# Fitting a minibinder to a Microvirga rhodanese domain

A phenylalanine stands out from a helix of the target, a rhodanese domain-containing protein from Microvirga, and offers its ring to an 89-residue helical minibinder.

Target sequence: MSELYPLRLTGSLRAEVQAVEKAVMRAGATLLDGRSQAQFDGREKSPQVVRAGDLPGAVHLDHNGAFQPGTGRLRPIAELEQLFEPVPLGPVISYCNAGHLASTNWFVLSEVLKCPAITLYDGSMSEWTQDPGRPVATNAS

Starting binder sequence: MSEEEKIEEIERVFYEIAKSKVLSEGTELYLLDLLRELFYGEENKEYKLEFVEAFLSDASKSDNFSEDSKEAFRLLLNAVRSYREARNQ

In silico complex, binder last:
Amino acid sequence: MSELYPLRLTGSLRAEVQAVEKAVMRAGATLLDGRSQAQFDGREKSPQVVRAGDLPGAVHLDHNGAFQPGTGRLRPIAELEQLFEPVPLGPVISYCNAGHLASTNWFVLSEVLKCPAITLYDGSMSEWTQDPGRPVATNAS
Amino acid sequence: MSEEEKIEEIERVFYEIAKSKVLSEGTELYLLDLLRELFYGEENKEYKLEFVEAFLSDASKSDNFSEDSKEAFRLLLNAVRSYREARNQ
């Protein structure tokens, strides 16, 4: 199967792993995890993710919350604003399990709500967990 | 047209939209990821197809997007619907 047209991301839209490492170390950006609650808690992981857990200090917002249940229809803007209200804005790095999956949270924040400084870590937990030297936290309390 | 030819048509339509620079790079990325999941994802193809159609239909009417963006969504939606028809035959 041929791939769809290659998308060329600029540095302004994409966070490379080095920027994520810096954010983990210095808390300079919000690390927004869009995965399921079980994956955020470290109770479950996607097959392409090497270790269960999360980026240290991550904020969780399950990406399914942006949709009317069971559909591809986004919630109205007012509901989306309320949904994202607890997320500390400023620089936000959005991620999920794997690098080629859409990050709905990134799309909603950047393209629908028009928030500045929203980047996508498309490497996500799949890339992060490949290096055993990178810290992984459990968020289960 | 065969199912595979319809996939190629969707790819061609997306490529032309991307060349025209009507959509933001962020919106292009999101659509690309949705289409990749639809065509190359492992499970739930019918659900993913309905999801993509619902998104494009809603977005093509949404005040959140410019008229040029809405037209791009309609073009892609037409191609996706044609693909769904080919699958049902």

That ring is the target's F107. The binder's second and third helices meet over it, while its first helix lies beside the target's N-terminal tail. All structures and outcomes here are computed predictions about the interface, not measurements.

Each mutant is built on the current lead, the best design so far, and compared with it. Mutations are always in the binder.

## E25G+L32M

In the binder's second helix, E25 hydrogen-bonds to the side chain and backbone of target T10 and touches L13, while L32 rests against target L4 and L7. What do glycine and methionine do in their places?

Result: The mutant ranks worse. It has no reliable modelled pose, but glycine cannot make glutamate's side-chain hydrogen bonds and tends to loosen helices, a plausible cost.

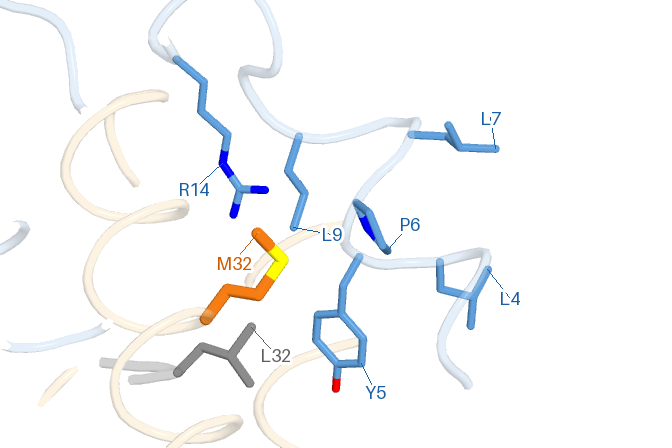
L32M near target L4 and L7, with the old side chain gray, the new one orange and target residues blue. These views use one predicted model apiece and draw its polar contacts as dashes; a bond that most other predictions lack is treated as absent in the text.

## T27P+Y30F

Binder T27 and Y30 both lean on target F107, and Y30 also meets target A102. How do proline and phenylalanine compare?

Result: This pair ranks worse, and its placement is uncertain. Proline may disturb the second helix, or the tyrosine hydroxyl may be missed.

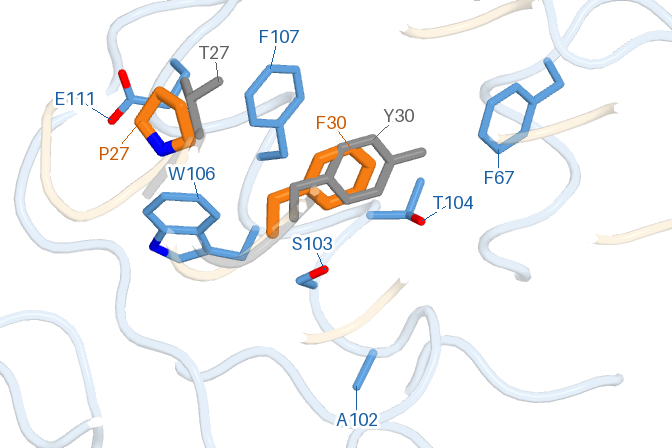
Y30F and T27P around target A102, F107 and E111.

## Y30L+L32Q

Binder Y30 covers target A102 and F107, and binder L32 meets the tail's L4 and L7. What if the ring becomes leucine and the leucine becomes glutamine?

Result: The design ranks far worse. No dependable pose emerges, though both mutations remove nonpolar surface that probably helps cover the target.

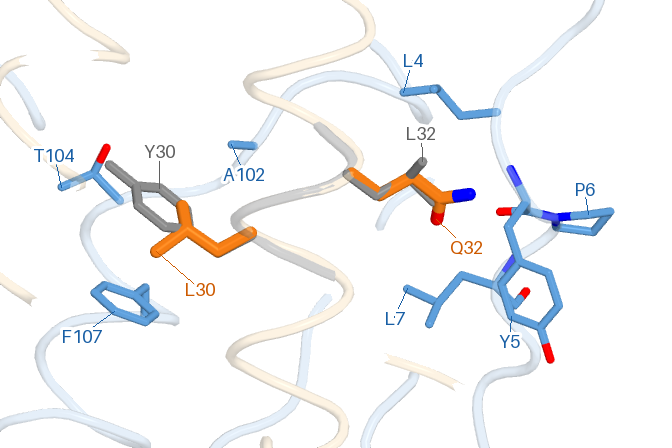
Y30L+L32Q overlaid on the earlier design's pose, near target L4, L7 and F107.

## D33Q+R36E

Farther along the second helix, D33 touches target L101 and A102, and R36 forms a salt bridge with target E3. What comes of neutralizing one charge and reversing the other?

Result: The ranking is about the same, so neither is kept. Q33 meets target H100 and hydrogen-bonds to S103, while E36 only grazes target M1. These gains may be offset by losing the salt bridge and contacts with target Y5 and the T10 backbone.

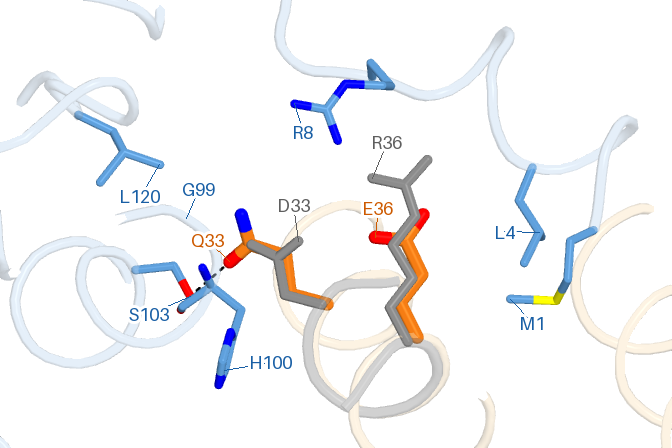
D33Q+R36E with target M1, H100 and S103.

## L32F+F51L

Binder L32 sits against target L4 and L7, and F51, in the third helix, against target F67, T71 and G72. Can the two trade side chains?

Result: The trade ranks worse and leaves the pose unresolved. Both positions stay hydrophobic, which suggests that shape matters at one or both.

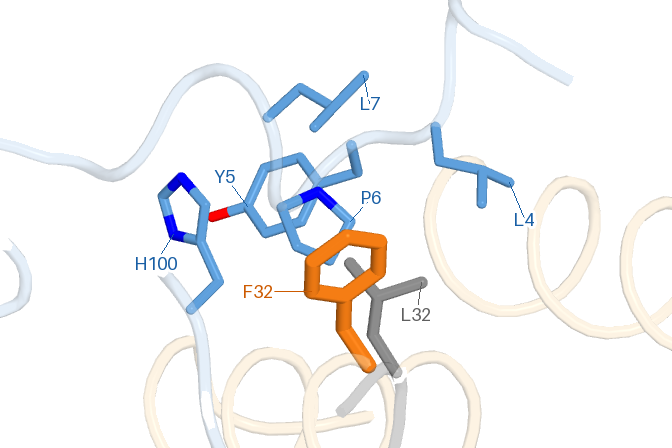
L32F beside target L4, Y5 and L7.

## L29Y+N64E

Binder L29 nestles among target L7, L9 and W106, and N64, in a binder loop, touches target I77. How does the interface take a tyrosine and a glutamate?

Result: It ranks level with the starting design, which remains the current lead. Y29 contacts target L9 and L120 and hydrogen-bonds to D122, apparently exchanging old contacts for comparable ones. E64 stays on target I77.

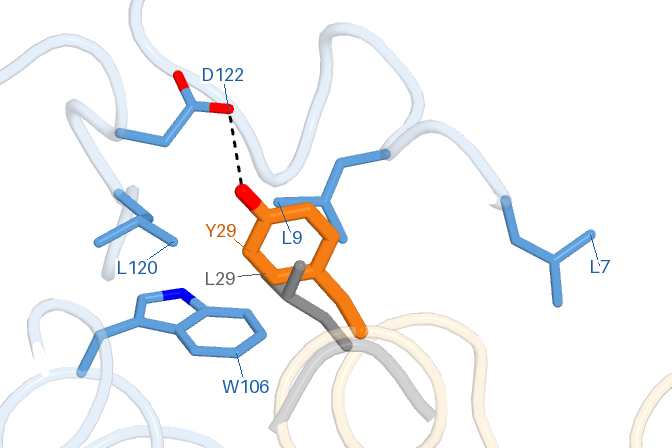
L29Y among target L9, W106, L120 and D122.

## A54D+S57D

On the third helix, A54 touches target G72, and S57 has no lasting partner. What happens when both become aspartate?

Result: The mutant ranks better and becomes the current lead. Both aspartates form salt bridges with target R73, and D54 hydrogen-bonds to the target's G72 backbone. Matching this loop's charge and polarity probably outweighs lost contacts with target Y5.

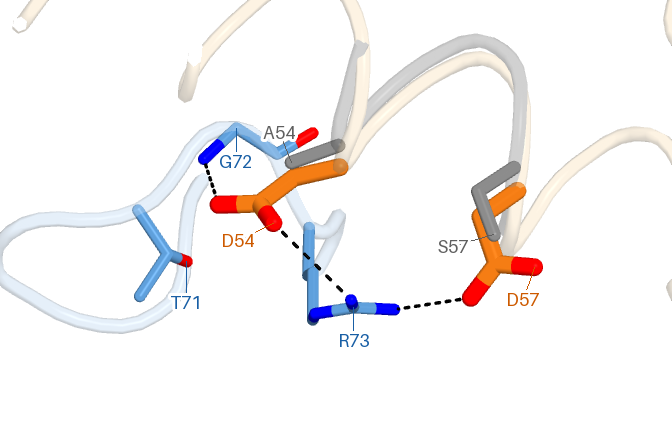
A54D+S57D facing target T71, G72 and R73.

## E11Y+F55M

In the first helix, E11 hydrogen-bonds to target S2 and touches L4. Binder F55 lies against target L74 and F107, its backbone hydrogen-bonded to that of G72. Can tyrosine and methionine take over?

Result: Together they rank worse. Y11 reaches only target M1, and M55 retains only target F107. Either the lost hydrogen bonds or the missing ring could be responsible.

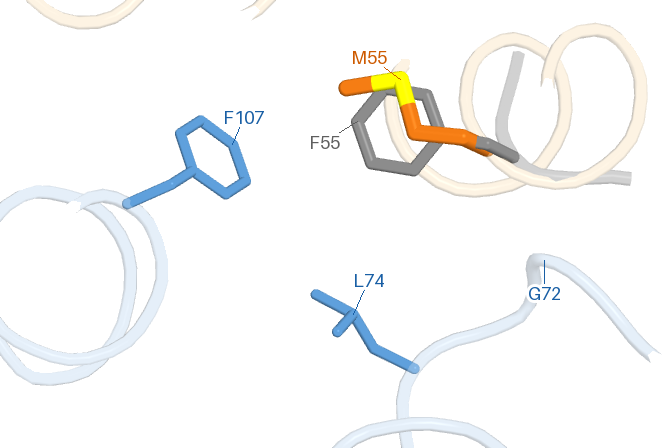
F55M with target G72, L74 and F107.

## Y40N+D54Q

Binder Y40 touches target M1, while D54 engages the target's G72 backbone and the charge of R73. What do neutral amides change?

Result: The ranking hardly moves, and the current lead stays. N40 leaves the target. Q54 loses the salt bridge but keeps the hydrogen bond and lies along target T71, G72 and R73, suggesting that charge is dispensable at position 54.

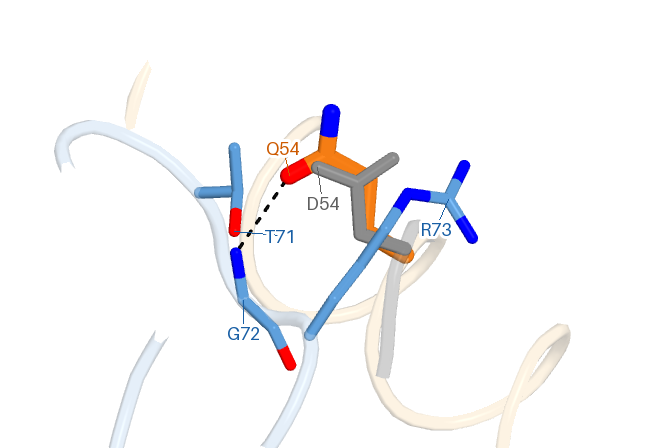
D54Q beside target T71, G72 and R73.

## L29Y+L32K

In the current lead, L29 touches only target L9, and L32 meets target L4 and L7. How does the tyrosine fare when paired with lysine?

Result: This combination ranks better and is carried forward. Y29 fits among target L7, L9, S103, W106 and L120, and K32 lies along target Y5 and L7. The ring seems to fill its hollow more fully, but L29Y brought no gain alongside N64E, so it cannot take sole credit.

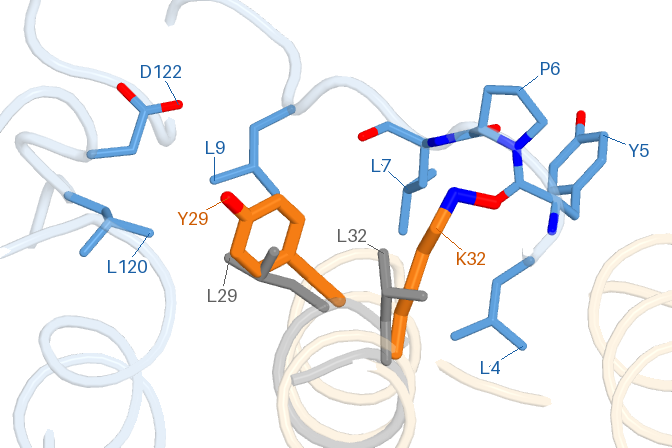
L29Y+L32K with target Y5, L7, L9 and L120.

## E11L+Y29F

Binder E11 rests on target S2 and L4, and Y29 spans the hollow from target L7 to S103. What if both lose their polar tips?

Result: The less polar mutant ranks worse. L11 keeps the same neighbours, and F29 keeps all but target S103. The hydroxyl may complete the fit, although losing the glutamate could also matter.

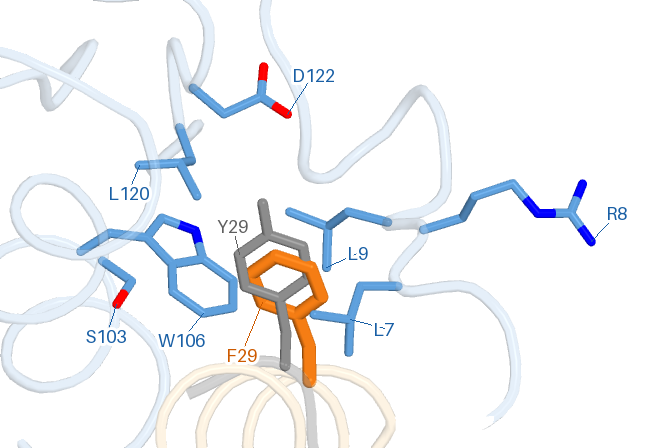
Y29F among target L7, L9, S103, W106 and L120.

## K32W+F55Y

Binder K32 runs beside target Y5 and L7, and F55 presses against target L74 and F107. Is there room for tryptophan and tyrosine?

Result: The pair ranks far worse. W32 retains the lysine's partners, but Y55 merely brushes target G72 and F107, and its backbone hydrogen bond is gone. An added hydroxyl may fit poorly in this nonpolar spot.

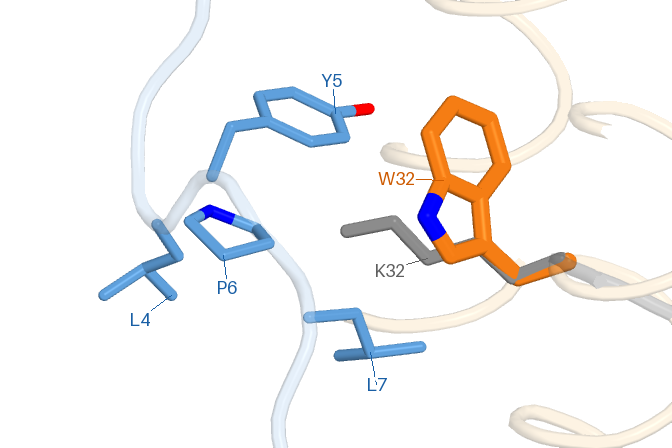
K32W along target L4, Y5, P6 and L7.

## E11D+F55I

Binder E11 contacts target S2 and L4, while F55 bridges target L74 and F107. What follows from a shorter acid and a branched aliphatic side chain?

Result: This mutant ranks far worse. D11 touches only target L4, and I55 shifts to target F67 and G72. Giving up L74 and F107 is a likely cost, which new contacts elsewhere do not appear to repay.

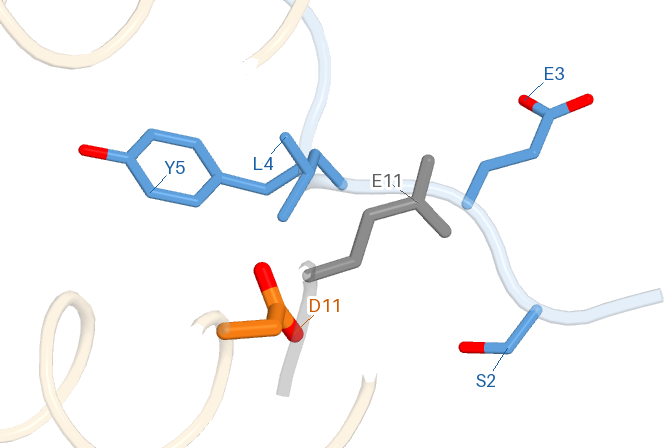
E11D near target S2, E3 and L4.

## Y30T+F55V

Binder Y30 and F55 both flank target F107, the former also touching target S103 and T104, the latter L74 and G72. How do the compact threonine and valine perform?

Result: They rank far worse, with no trustworthy pose to inspect. Removing both rings presumably leaves F107 poorly covered, and beta-branched residues are also less comfortable in helices.

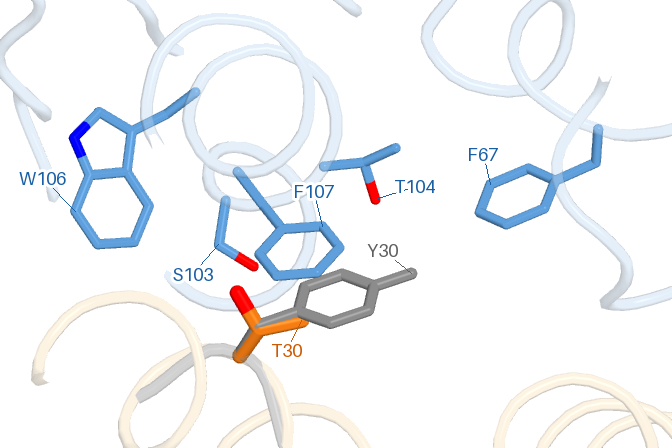
Y30T superimposed on the earlier design's pose, with target S103, T104 and F107.

## G26A+D54E

Early in the second helix, G26 only skims target L13, W106, F107 and E111. Binder D54 pairs with target G72 and R73. What does an extra carbon at each position do?

Result: The design ranks better and takes over as current lead. A26 settles against target W106 and E111, plausibly filling a gap while steadying the helix. E54 drops the salt bridge, keeps the hydrogen bond to target G72 and reaches T71, much as glutamine did.

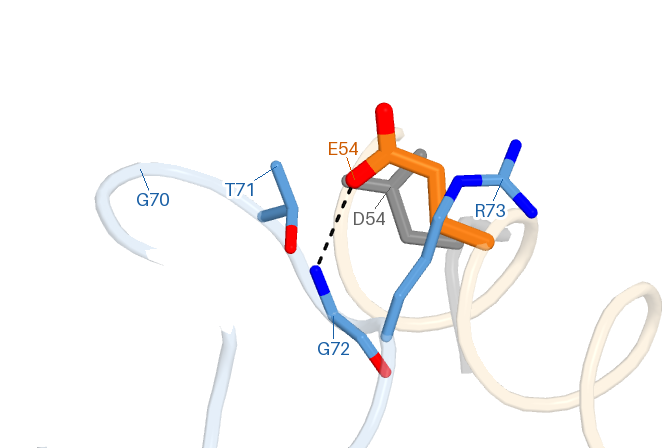
D54E next to target T71, G72 and R73.

## E8Q+F55W

E8, in the binder's first helix, makes no consistent contact, whereas F55 sits on target L74 and F107. How do an amide and a larger ring affect the ranking?

Result: The mutant ranks worse. Q8 remains unengaged, so suspicion falls on W55, which keeps target F107 but loses L74. Its bulk may nudge the binder, since Y29 also parts from target S103 and K32 from target L7.

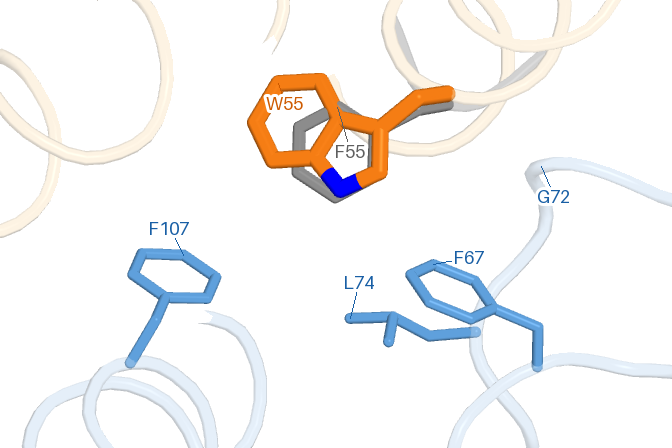
F55W among target F67, G72, L74 and F107.

## K32D+F55M

Binder K32 now lies along target L4, Y5 and L7 and hydrogen-bonds to the Y5 backbone. With F55 still on target L74 and F107, what do aspartate and methionine bring?

Result: Far worse is how this pair ranks. D32 scarcely reaches target L4, and M55 again loses L74. Aspartate is short and cannot donate a side-chain hydrogen bond as lysine can, which may compound the loss of the ring.

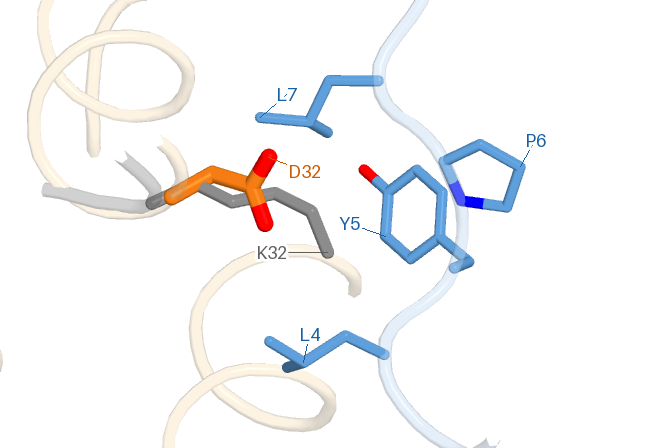
K32D beside target L4, Y5 and L7.

## Y15N+A26V

Y15, in the first helix, has no stable hold on the target, and binder A26 touches target W106 and E111. What if the first shrinks and the second grows?

Result: The mutant ranks better, and both mutations are kept. N15 hydrogen-bonds to the backbone of target E3 and Y5 and touches L4 and Y5. V26 adds target L13 and F107 to alanine's contacts. Pinning the tail and filling the gap may both help, despite a lost salt bridge between binder D58 and target R73.

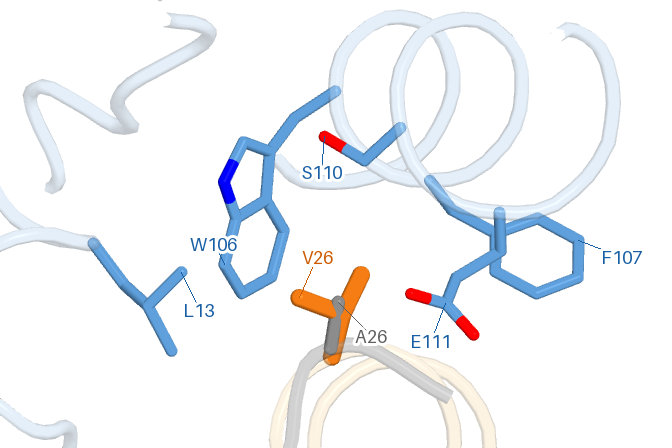
A26V among target L13, W106, F107 and E111.

## S24W+E25I

S24, in a binder loop, hydrogen-bonds to target E111, and its neighbour E25 bonds to target T10 and touches L13. How do hydrophobic side chains serve here?

Result: They rank far worse and are dropped. The pose is too uncertain to read, but isoleucine cannot reproduce glutamate's hydrogen bonds, and tryptophan may crowd the serine's place.

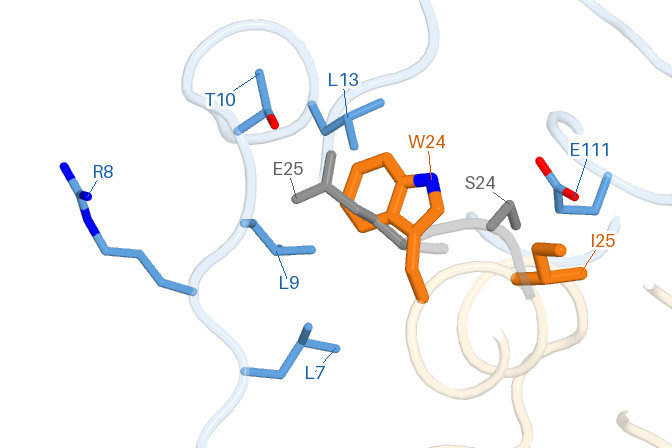
S24W+E25I placed on the earlier design's pose, near target T10, L13 and E111.

## The final design and what the target wants

The best design is the Y15N+A26V mutant, which differs from the start by Y15N+G26V+L29Y+L32K+A54E+S57D. It ranks far better than the starting design, and its interface is predicted with confidence.

Final sequence: MSEEEKIEEIERVFNEIAKSKVLSEVTEYYLKDLLRELFYGEENKEYKLEFVEEFLDDASKSDNFSEDSKEAFRLLLNAVRSYREARNQ

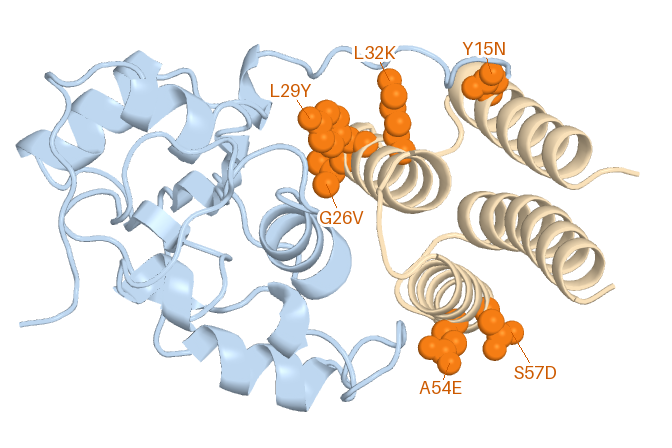
The whole final complex, with the target pale blue, the binder pale orange and side chains that differ from the start as orange spheres.

The predictions favor a closely fitted nonpolar centre around target W106 and F107, supplied by the binder's compact V26 and aromatic Y29, Y30 and F55. Phenylalanine looks especially suited to position 55: every mutant replacing it ranks worse or far worse, though each carries a second mutation.

Around that centre, they favor polar side chains that reach the backbone of target loops. Binder N15 and K32 hold the N-terminal tail, E25 holds target T10, and an acid or amide at position 54 holds target G72. Binder D57 answers the charge of target R73, while E11 and S24 hydrogen-bond to target S2 and E111, respectively.

On the evidence of these paired mutations, the predictions argue against altering the rings at binder positions 30, 51 and 55, placing proline at 27, putting an acid or a bulky aromatic at 32, and trading the hydrogen-bonding side chains at 11, 24 and 25 for hydrophobic ones.